Engineer: The target is a toxin C-terminal domain-containing protein from Eubacteriales, possibly just one domain of it, and the binder is a nanobody.

Target sequence: MTKQRQIRIKYTNKEIKQVAAELGHTLTNYRTFNDQLIFTDGKNFISHDIDQHNGGFWKVAKSVKKLNSKDKRYGTFSRDLKTRIGG

Starting nanobody: QVQLVESGGGLVQAGGSLRLSCAASGRTISTYNMGWFRQAPGKERDIVAAINWDGGDTYYADSVKGRFTISRDNAKNTVYLQMNSLKPEDTAVYYCNARPGTYGGPIGDASWGQGTQVTVSS

In silico complex, binder last:
Amino acid sequence: MTKQRQIRIKYTNKEIKQVAAELGHTLTNYRTFNDQLIFTDGKNFISHDIDQHNGGFWKVAKSVKKLNSKDKRYGTFSRDLKTRIGG
Amino acid sequence: QVQLVESGGGLVQAGGSLRLSCAASGRTISTYNMGWFRQAPGKERDIVAAINWDGGDTYYADSVKGRFTISRDNAKNTVYLQMNSLKPEDTAVYYCNARPGTYGGPIGDASWGQGTQVTVSS
Repeated sequence: MTKQRQIRIKYTNKEIKQVAAELGHTLTNYRTFNDQLIFTDGKNFISHDIDQHNGGFWKVAKSVKKLNSKDKRYGTFSRDLKTRIGG
Repeated sequence: QVQLVESGGGLVQAGGSLRLSCAASGRTISTYNMGWFRQAPGKERDIVAAINWDGGDTYYADSVKGRFTISRDNAKNTVYLQMNSLKPEDTAVYYCNARPGTYGGPIGDASWGQGTQVTVSS
């Protein structure tokens, strides 16, 4: 009933840090071009997808540079990182 | 070191347009991620728009999507924010921001301009 137009849930940095930690990712010293925190598990780099279009929670890439490039990241992923949602 | 100076702010009636410029000096911005942020009195500074270092990706806050356009001109070492259909809630000080867009830069050391005031009257 209270579902209004496409209202995106805004997560605080504290909340995003907790979700990343649950996934075995640690905070890096870098930010995305749109000022989001970047985390890594040593293999991949992730940042929260603040648009959340089509339900994507994380942007994922092999490096910070690639995470900051739409054409070079692996795509967007579900909150648990198990499902690729899109590009 | 990159230094940033914003210009183009001013008073405008609702529905009007302004174009902000962010002139960079000291270093070329060709490898920098650039952004516009704004801060109204009593509020936190919020991201408005951003453009990545290679120009292939942009971001807009929902409140400005469809009305504002960020662009970069690396030859002029300048970033722009075209603001159309302005509303009173767009009133704020607008800040330009630069961060190294390549791998291996220190975090938290974004360069910021000193800001330009935009006031939208009804």

How does it sit?

Analyst: Every structure and binding effect here is a computational prediction rather than a measurement. With each chain numbered sequentially, the binder's N33, A50, N52, D57 and Y59 gather around target F33. CDR2 also reaches the target's stretch from K65 to R73, while CDR3 meets target N29, Y30, R31 and D35.

Engineer: What is the predicted net effect of N52D in the binder's CDR2?

Analyst: A net loss. Binder N52 rests against target F33 and hydrogen-bonds to the backbone of target N68, whereas the candidate has no reliable pose. Aspartate keeps the shape but adds charge and lacks the amide's hydrogen-bond donor, which may explain it.

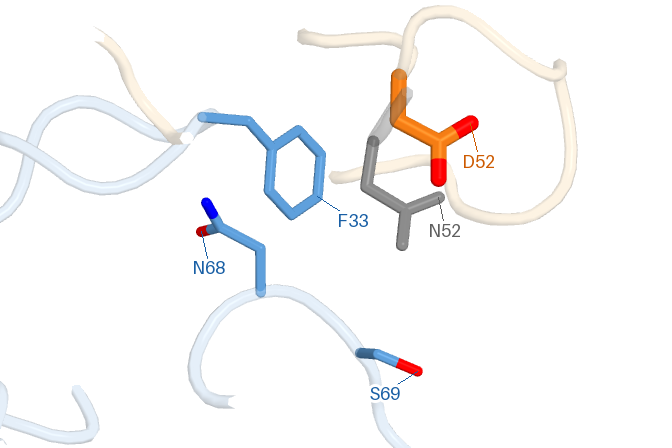
N52D beside target F33, N68 and S69, with the old side chain gray, the new one orange and target residues blue. Here and below, any dashes link polar atoms that lie close in one sampled model; the description keeps to bonds found in a majority of the models.

Engineer: Quick check on D57R+Y59L: predicted gain, loss or wash?

Analyst: Loss. Binder D57 forms a salt bridge with target R73, and binder Y59 lies against target F33, N34 and I50. The candidate's placement is uncertain. Reversing a charge and removing an aromatic ring could each hurt.

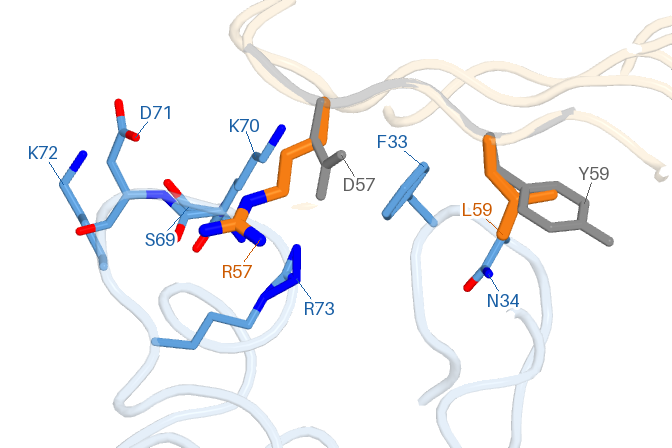
D57R+Y59L laid onto the earlier pose, near target F33, N34, K70 and R73.

Engineer: Is D57S+R99Y expected to gain or lose affinity?

Analyst: It is expected to lose affinity, and no dependable pose emerges. The replacements remove the charges behind two salt bridges, binder D57 to target R73 and CDR3's R99 to target D35. Their effects can't be separated here.

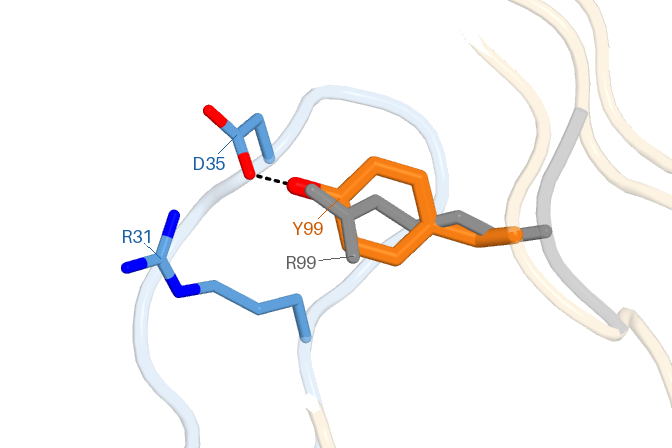
R99Y beside target R31 and D35.

Engineer: Would A50L+I107H improve on the current lead?

Analyst: No, it is a predicted setback, with no convincing pose. Binder A50 fits against target F33 and N34, where leucine may be too large. Binder I107 touches target N29 and Y30, so histidine could also disturb that edge.

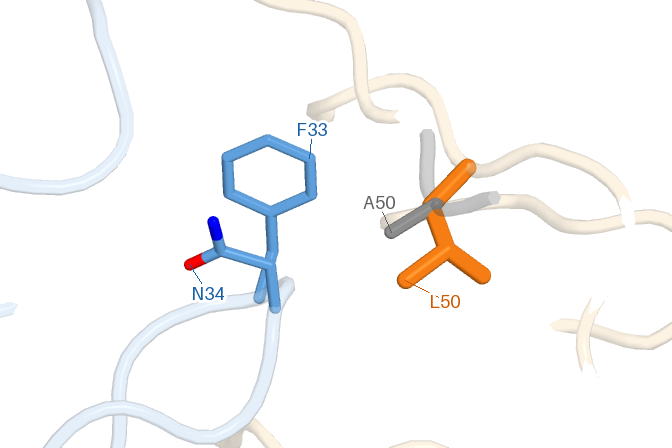
A50L beside target F33 and N34.

Engineer: What is the modelled net effect of D57V?

Analyst: A net loss, again with uncertain placement. Binder D57 touches target F33 and K70 while pairing with R73. Valine cannot make that salt bridge, which suggests this positive patch prefers an acid.

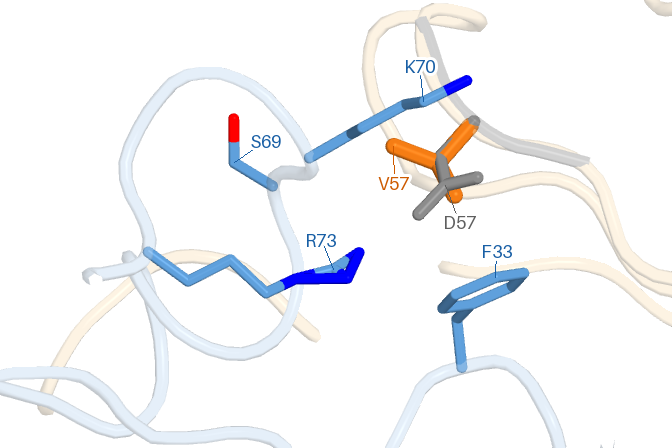
D57V laid onto the earlier pose, near target F33, S69, K70 and R73.

Engineer: And N52D+D109T+A110S: gain, loss or wash?

Analyst: A predicted loss, without a trustworthy pose. Binder D109 and A110, in CDR3, have no lasting target contact in the current lead. N52D already fares worse alone, and these additions don't rescue it.

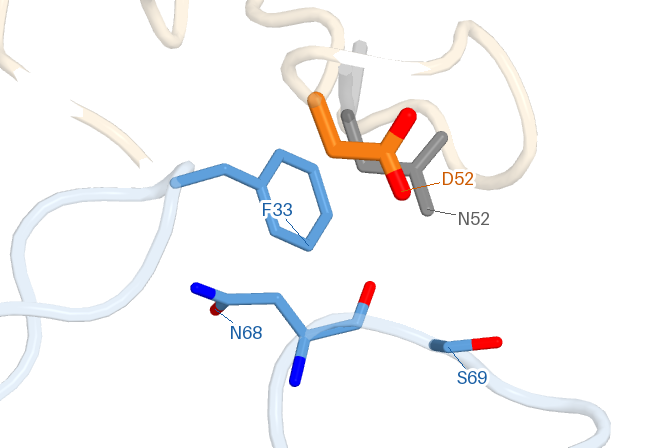
N52D near target F33, N68 and S69.

Engineer: Does Y59W+T102D gain or lose predicted affinity?

Analyst: It gains, and becomes the current lead. Binder W59 keeps the tyrosine's contacts with target F33, N34 and I50 and adds a hydrogen bond to target D51, plausibly through its indole NH. Binder D102 touches target K65, where threonine had no steady partner. Meanwhile, binder W53 gains a hydrogen bond to target K65's backbone and contact with target K72, and binder D54 forms a salt bridge with that K72. Neither replacement can take sole credit.

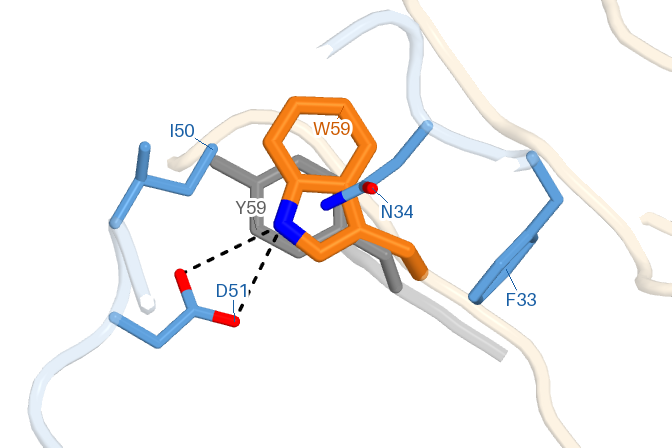
Y59W beside target F33, N34, I50 and D51.

Engineer: Would swapping to W59Y+D102R be an improvement?

Analyst: No, a large predicted setback, with no reliable pose. Binder position 59 gives up the indole that bonds to target D51, and position 102 turns positive beside target K65. Repulsion there may compound the reversion.

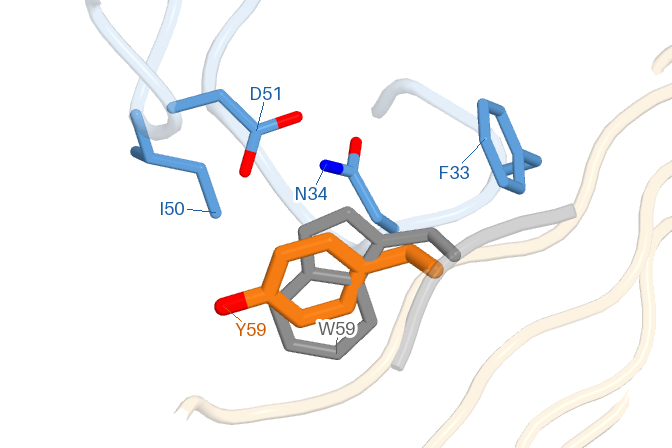
W59Y beside target F33, N34, I50 and D51.

Engineer: What net effect is predicted for D54T+D57S?

Analyst: A net loss. Binder position 54 loses its hydrogen bond to target S69 and its salt bridge to K72. Binder S57 keeps target F33 but loses K70 and R73, and neighboring W53 loses its backbone bond and its contact with target K72. Neutral side chains seem a poor match for this basic loop.

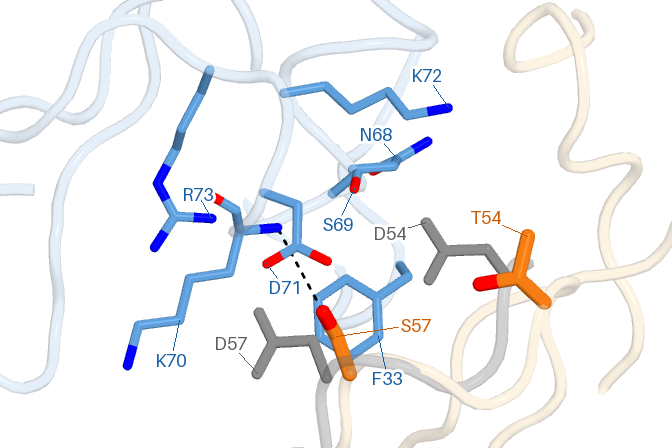
D54T+D57S near target F33, S69, K70, K72 and R73.

Engineer: R99Y alone: gain, loss or wash?

Analyst: A predicted wash, so the current lead stays. Binder R99 now bonds to the backbone of target T32 and F33 and pairs with D35. Tyrosine drops the salt bridge but bonds to the backbone of target R31 and T32, which may compensate.

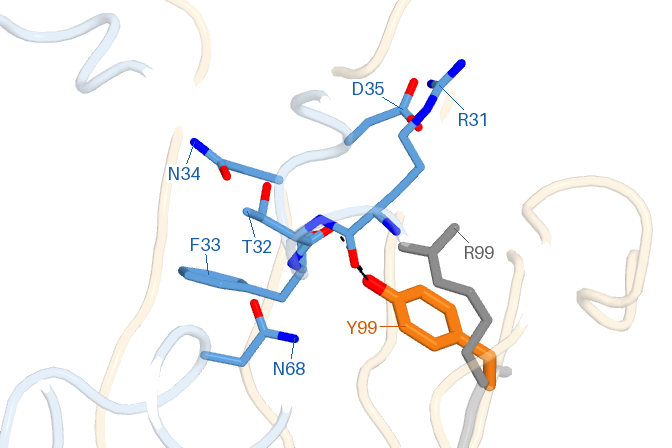
R99Y near target R31, T32, F33 and D35.

Engineer: Does D57E gain or lose affinity in the prediction?

Analyst: It gains predicted affinity and is carried forward. Binder E57 keeps target F33 and the R73 salt bridge, adding a salt bridge to target K59 and a hydrogen bond to target K70's backbone. The extra methylene probably lets the same charge reach more partners. Binder R99 loses its bond to target T32.

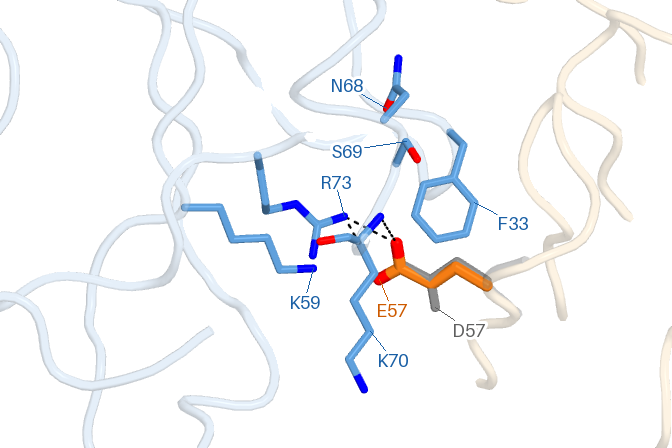
D57E among target F33, K59, K70 and R73.

Engineer: Would I107P improve things?

Analyst: No, it is predicted to be a lateral change and isn't kept. Binder I107 no longer holds a steady contact in the current lead. Proline rests against target Y30, apparently adding little.

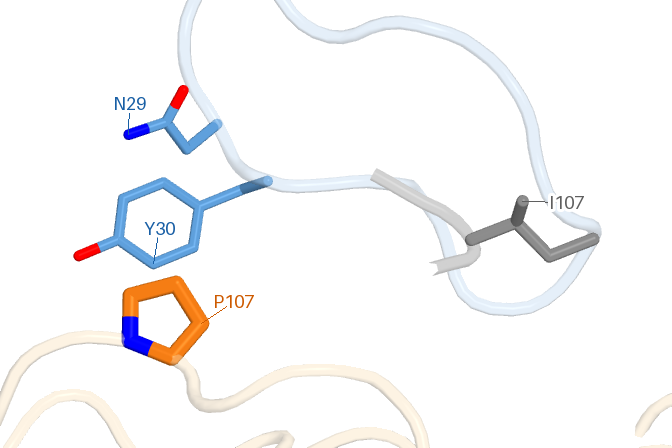
I107P near target N29 and Y30, with the old binder laid onto the new pose.

Engineer: What is the computed net effect of W53T?

Analyst: A large net loss. Binder W53 spreads across target K65, N68, S69 and K72 and bonds to K65's backbone. Threonine holds none of these, and binder D54 also loses target S69 and K72. The broad ring probably helps position its neighbor.

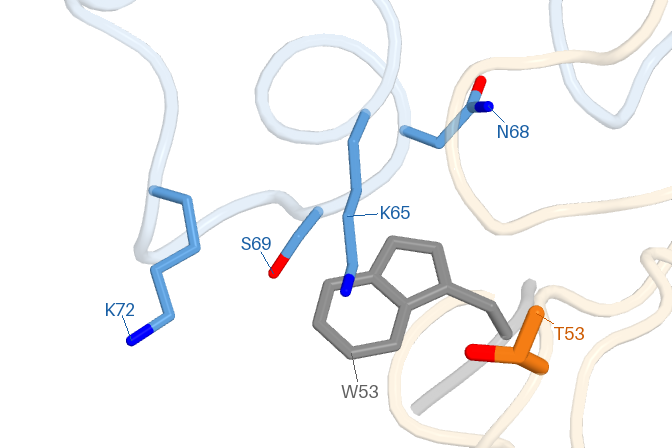
W53T near target K65, N68, S69 and K72.

Engineer: Quick check on A50I+G104E: gain, loss or wash?

Analyst: A large predicted loss, leaving the pose unresolved. Isoleucine may crowd target F33 and N34, where binder A50 fits. Binder G104 only grazes target Y30, but glutamate adds charge and restricts the backbone, so either could be responsible.

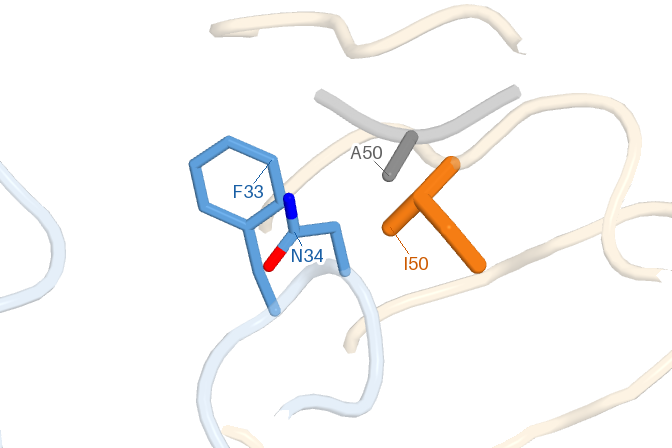
A50I beside target F33 and N34.

Engineer: Is I107R expected to gain or lose affinity?

Analyst: It is expected to gain, and becomes the current lead. Where isoleucine had no steady partner, binder R107 lies against target N29 and R31 and forms a salt bridge with D35. Binder framework residue I47 also picks up target D35. These contacts seem to outweigh the nearby positive charge of target R31.

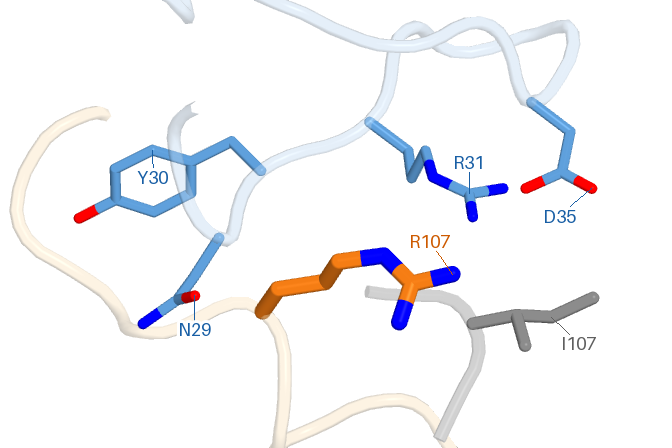
I107R near target N29, Y30, R31 and D35, with the old binder laid onto the new pose.

Engineer: Would R99W be an improvement?

Analyst: No, a large predicted setback. Binder W99 keeps arginine's bond to target T32's backbone and touches target R31, F33 and D35, but loses the D35 salt bridge. Tyrosine gave up that bridge at no evident cost in an earlier lead, so tryptophan's bulk may matter, though the contacts don't settle it.

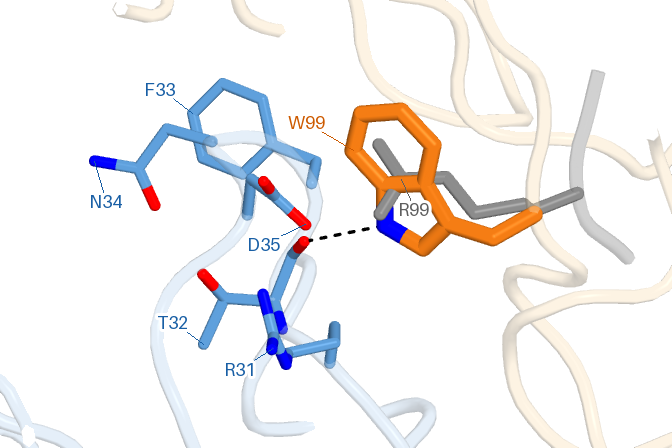
R99W near target R31, T32, F33 and D35.

Engineer: What net effect does P100D have?

Analyst: No net effect is predicted, and the current lead stays. Neither proline nor aspartate at this CDR3 position steadily touches the target.

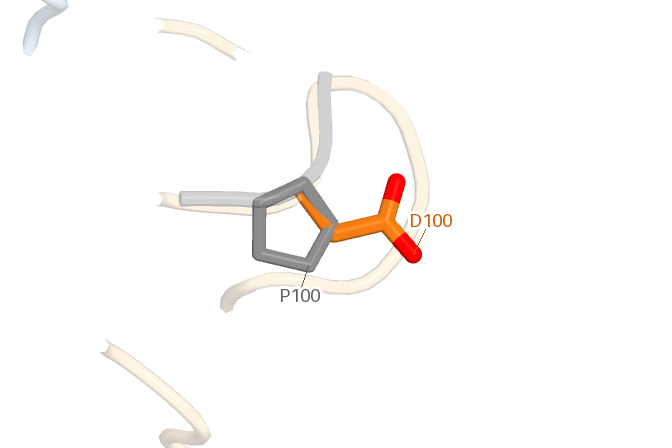
P100D, with no target residue close enough to draw.

Engineer: And I29V+P100D+A110S: gain, loss or wash?

Analyst: A predicted gain, so all three are kept. Binder position 29 in CDR1 and positions 100 and 110 in CDR3 lack steady target contacts before and after, so contacts don't explain it. P100D alone is neutral, and the combination might subtly shape the loops.

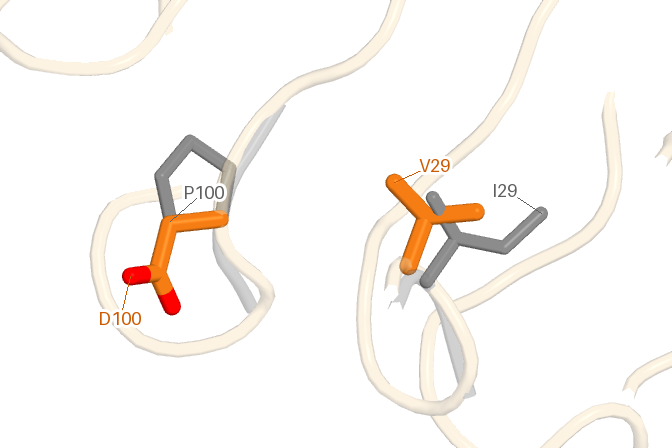
I29V and P100D, with no target residue close enough to draw.

Engineer: Which design is best overall?

Analyst: That one, carrying I29V+D57E+Y59W+P100D+T102D+I107R+A110S. It is predicted to bind far better than the start, with a confident interface.

Final nanobody: QVQLVESGGGLVQAGGSLRLSCAASGRTVSTYNMGWFRQAPGKERDIVAAINWDGGETWYADSVKGRFTISRDNAKNTVYLQMNSLKPEDTAVYYCNARDGDYGGPRGDSSWGQGTQVTVSS

Binder D102 now forms a salt bridge with target K65. However, the bridges from binder R99 and R107 to target D35, and from binder E57 to target K59, are absent from this model, so they look less dependable.

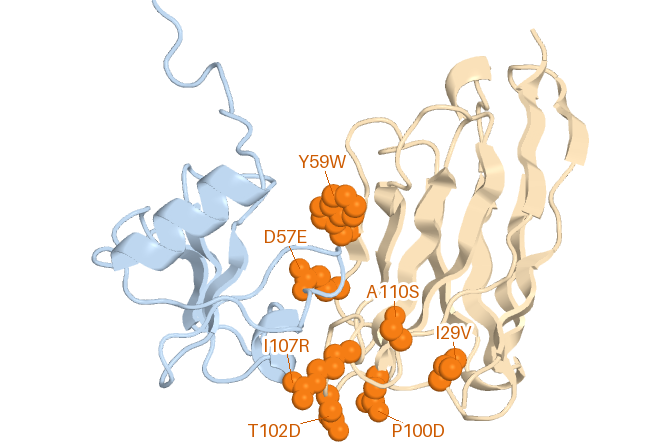
The final complex, with the target pale blue, the binder pale orange and side chains that differ from the start as orange spheres.

Engineer: So what does this target want from a binder?

Analyst: The predictions favor a close fit around target F33 and N34, with small A50, neutral N52 and aromatic W59 on the binder, the last also bonding to target D51. They favor tryptophan at binder 53, lying across the target's K65 to K72 stretch. They also favor acids at binder 54, 57 and 102, facing target K72, R73 and K65 respectively, with glutamate preferred at 57. Near target D35, arginine suits binder 107, and arginine or tyrosine serves at 99.

They disfavor aspartate at binder 52, threonine at 53, valine at 57 and tryptophan at 99. Larger side chains at binder 50 and arginines facing the target's basic patch also look unfavorable, though that evidence comes only from combined replacements.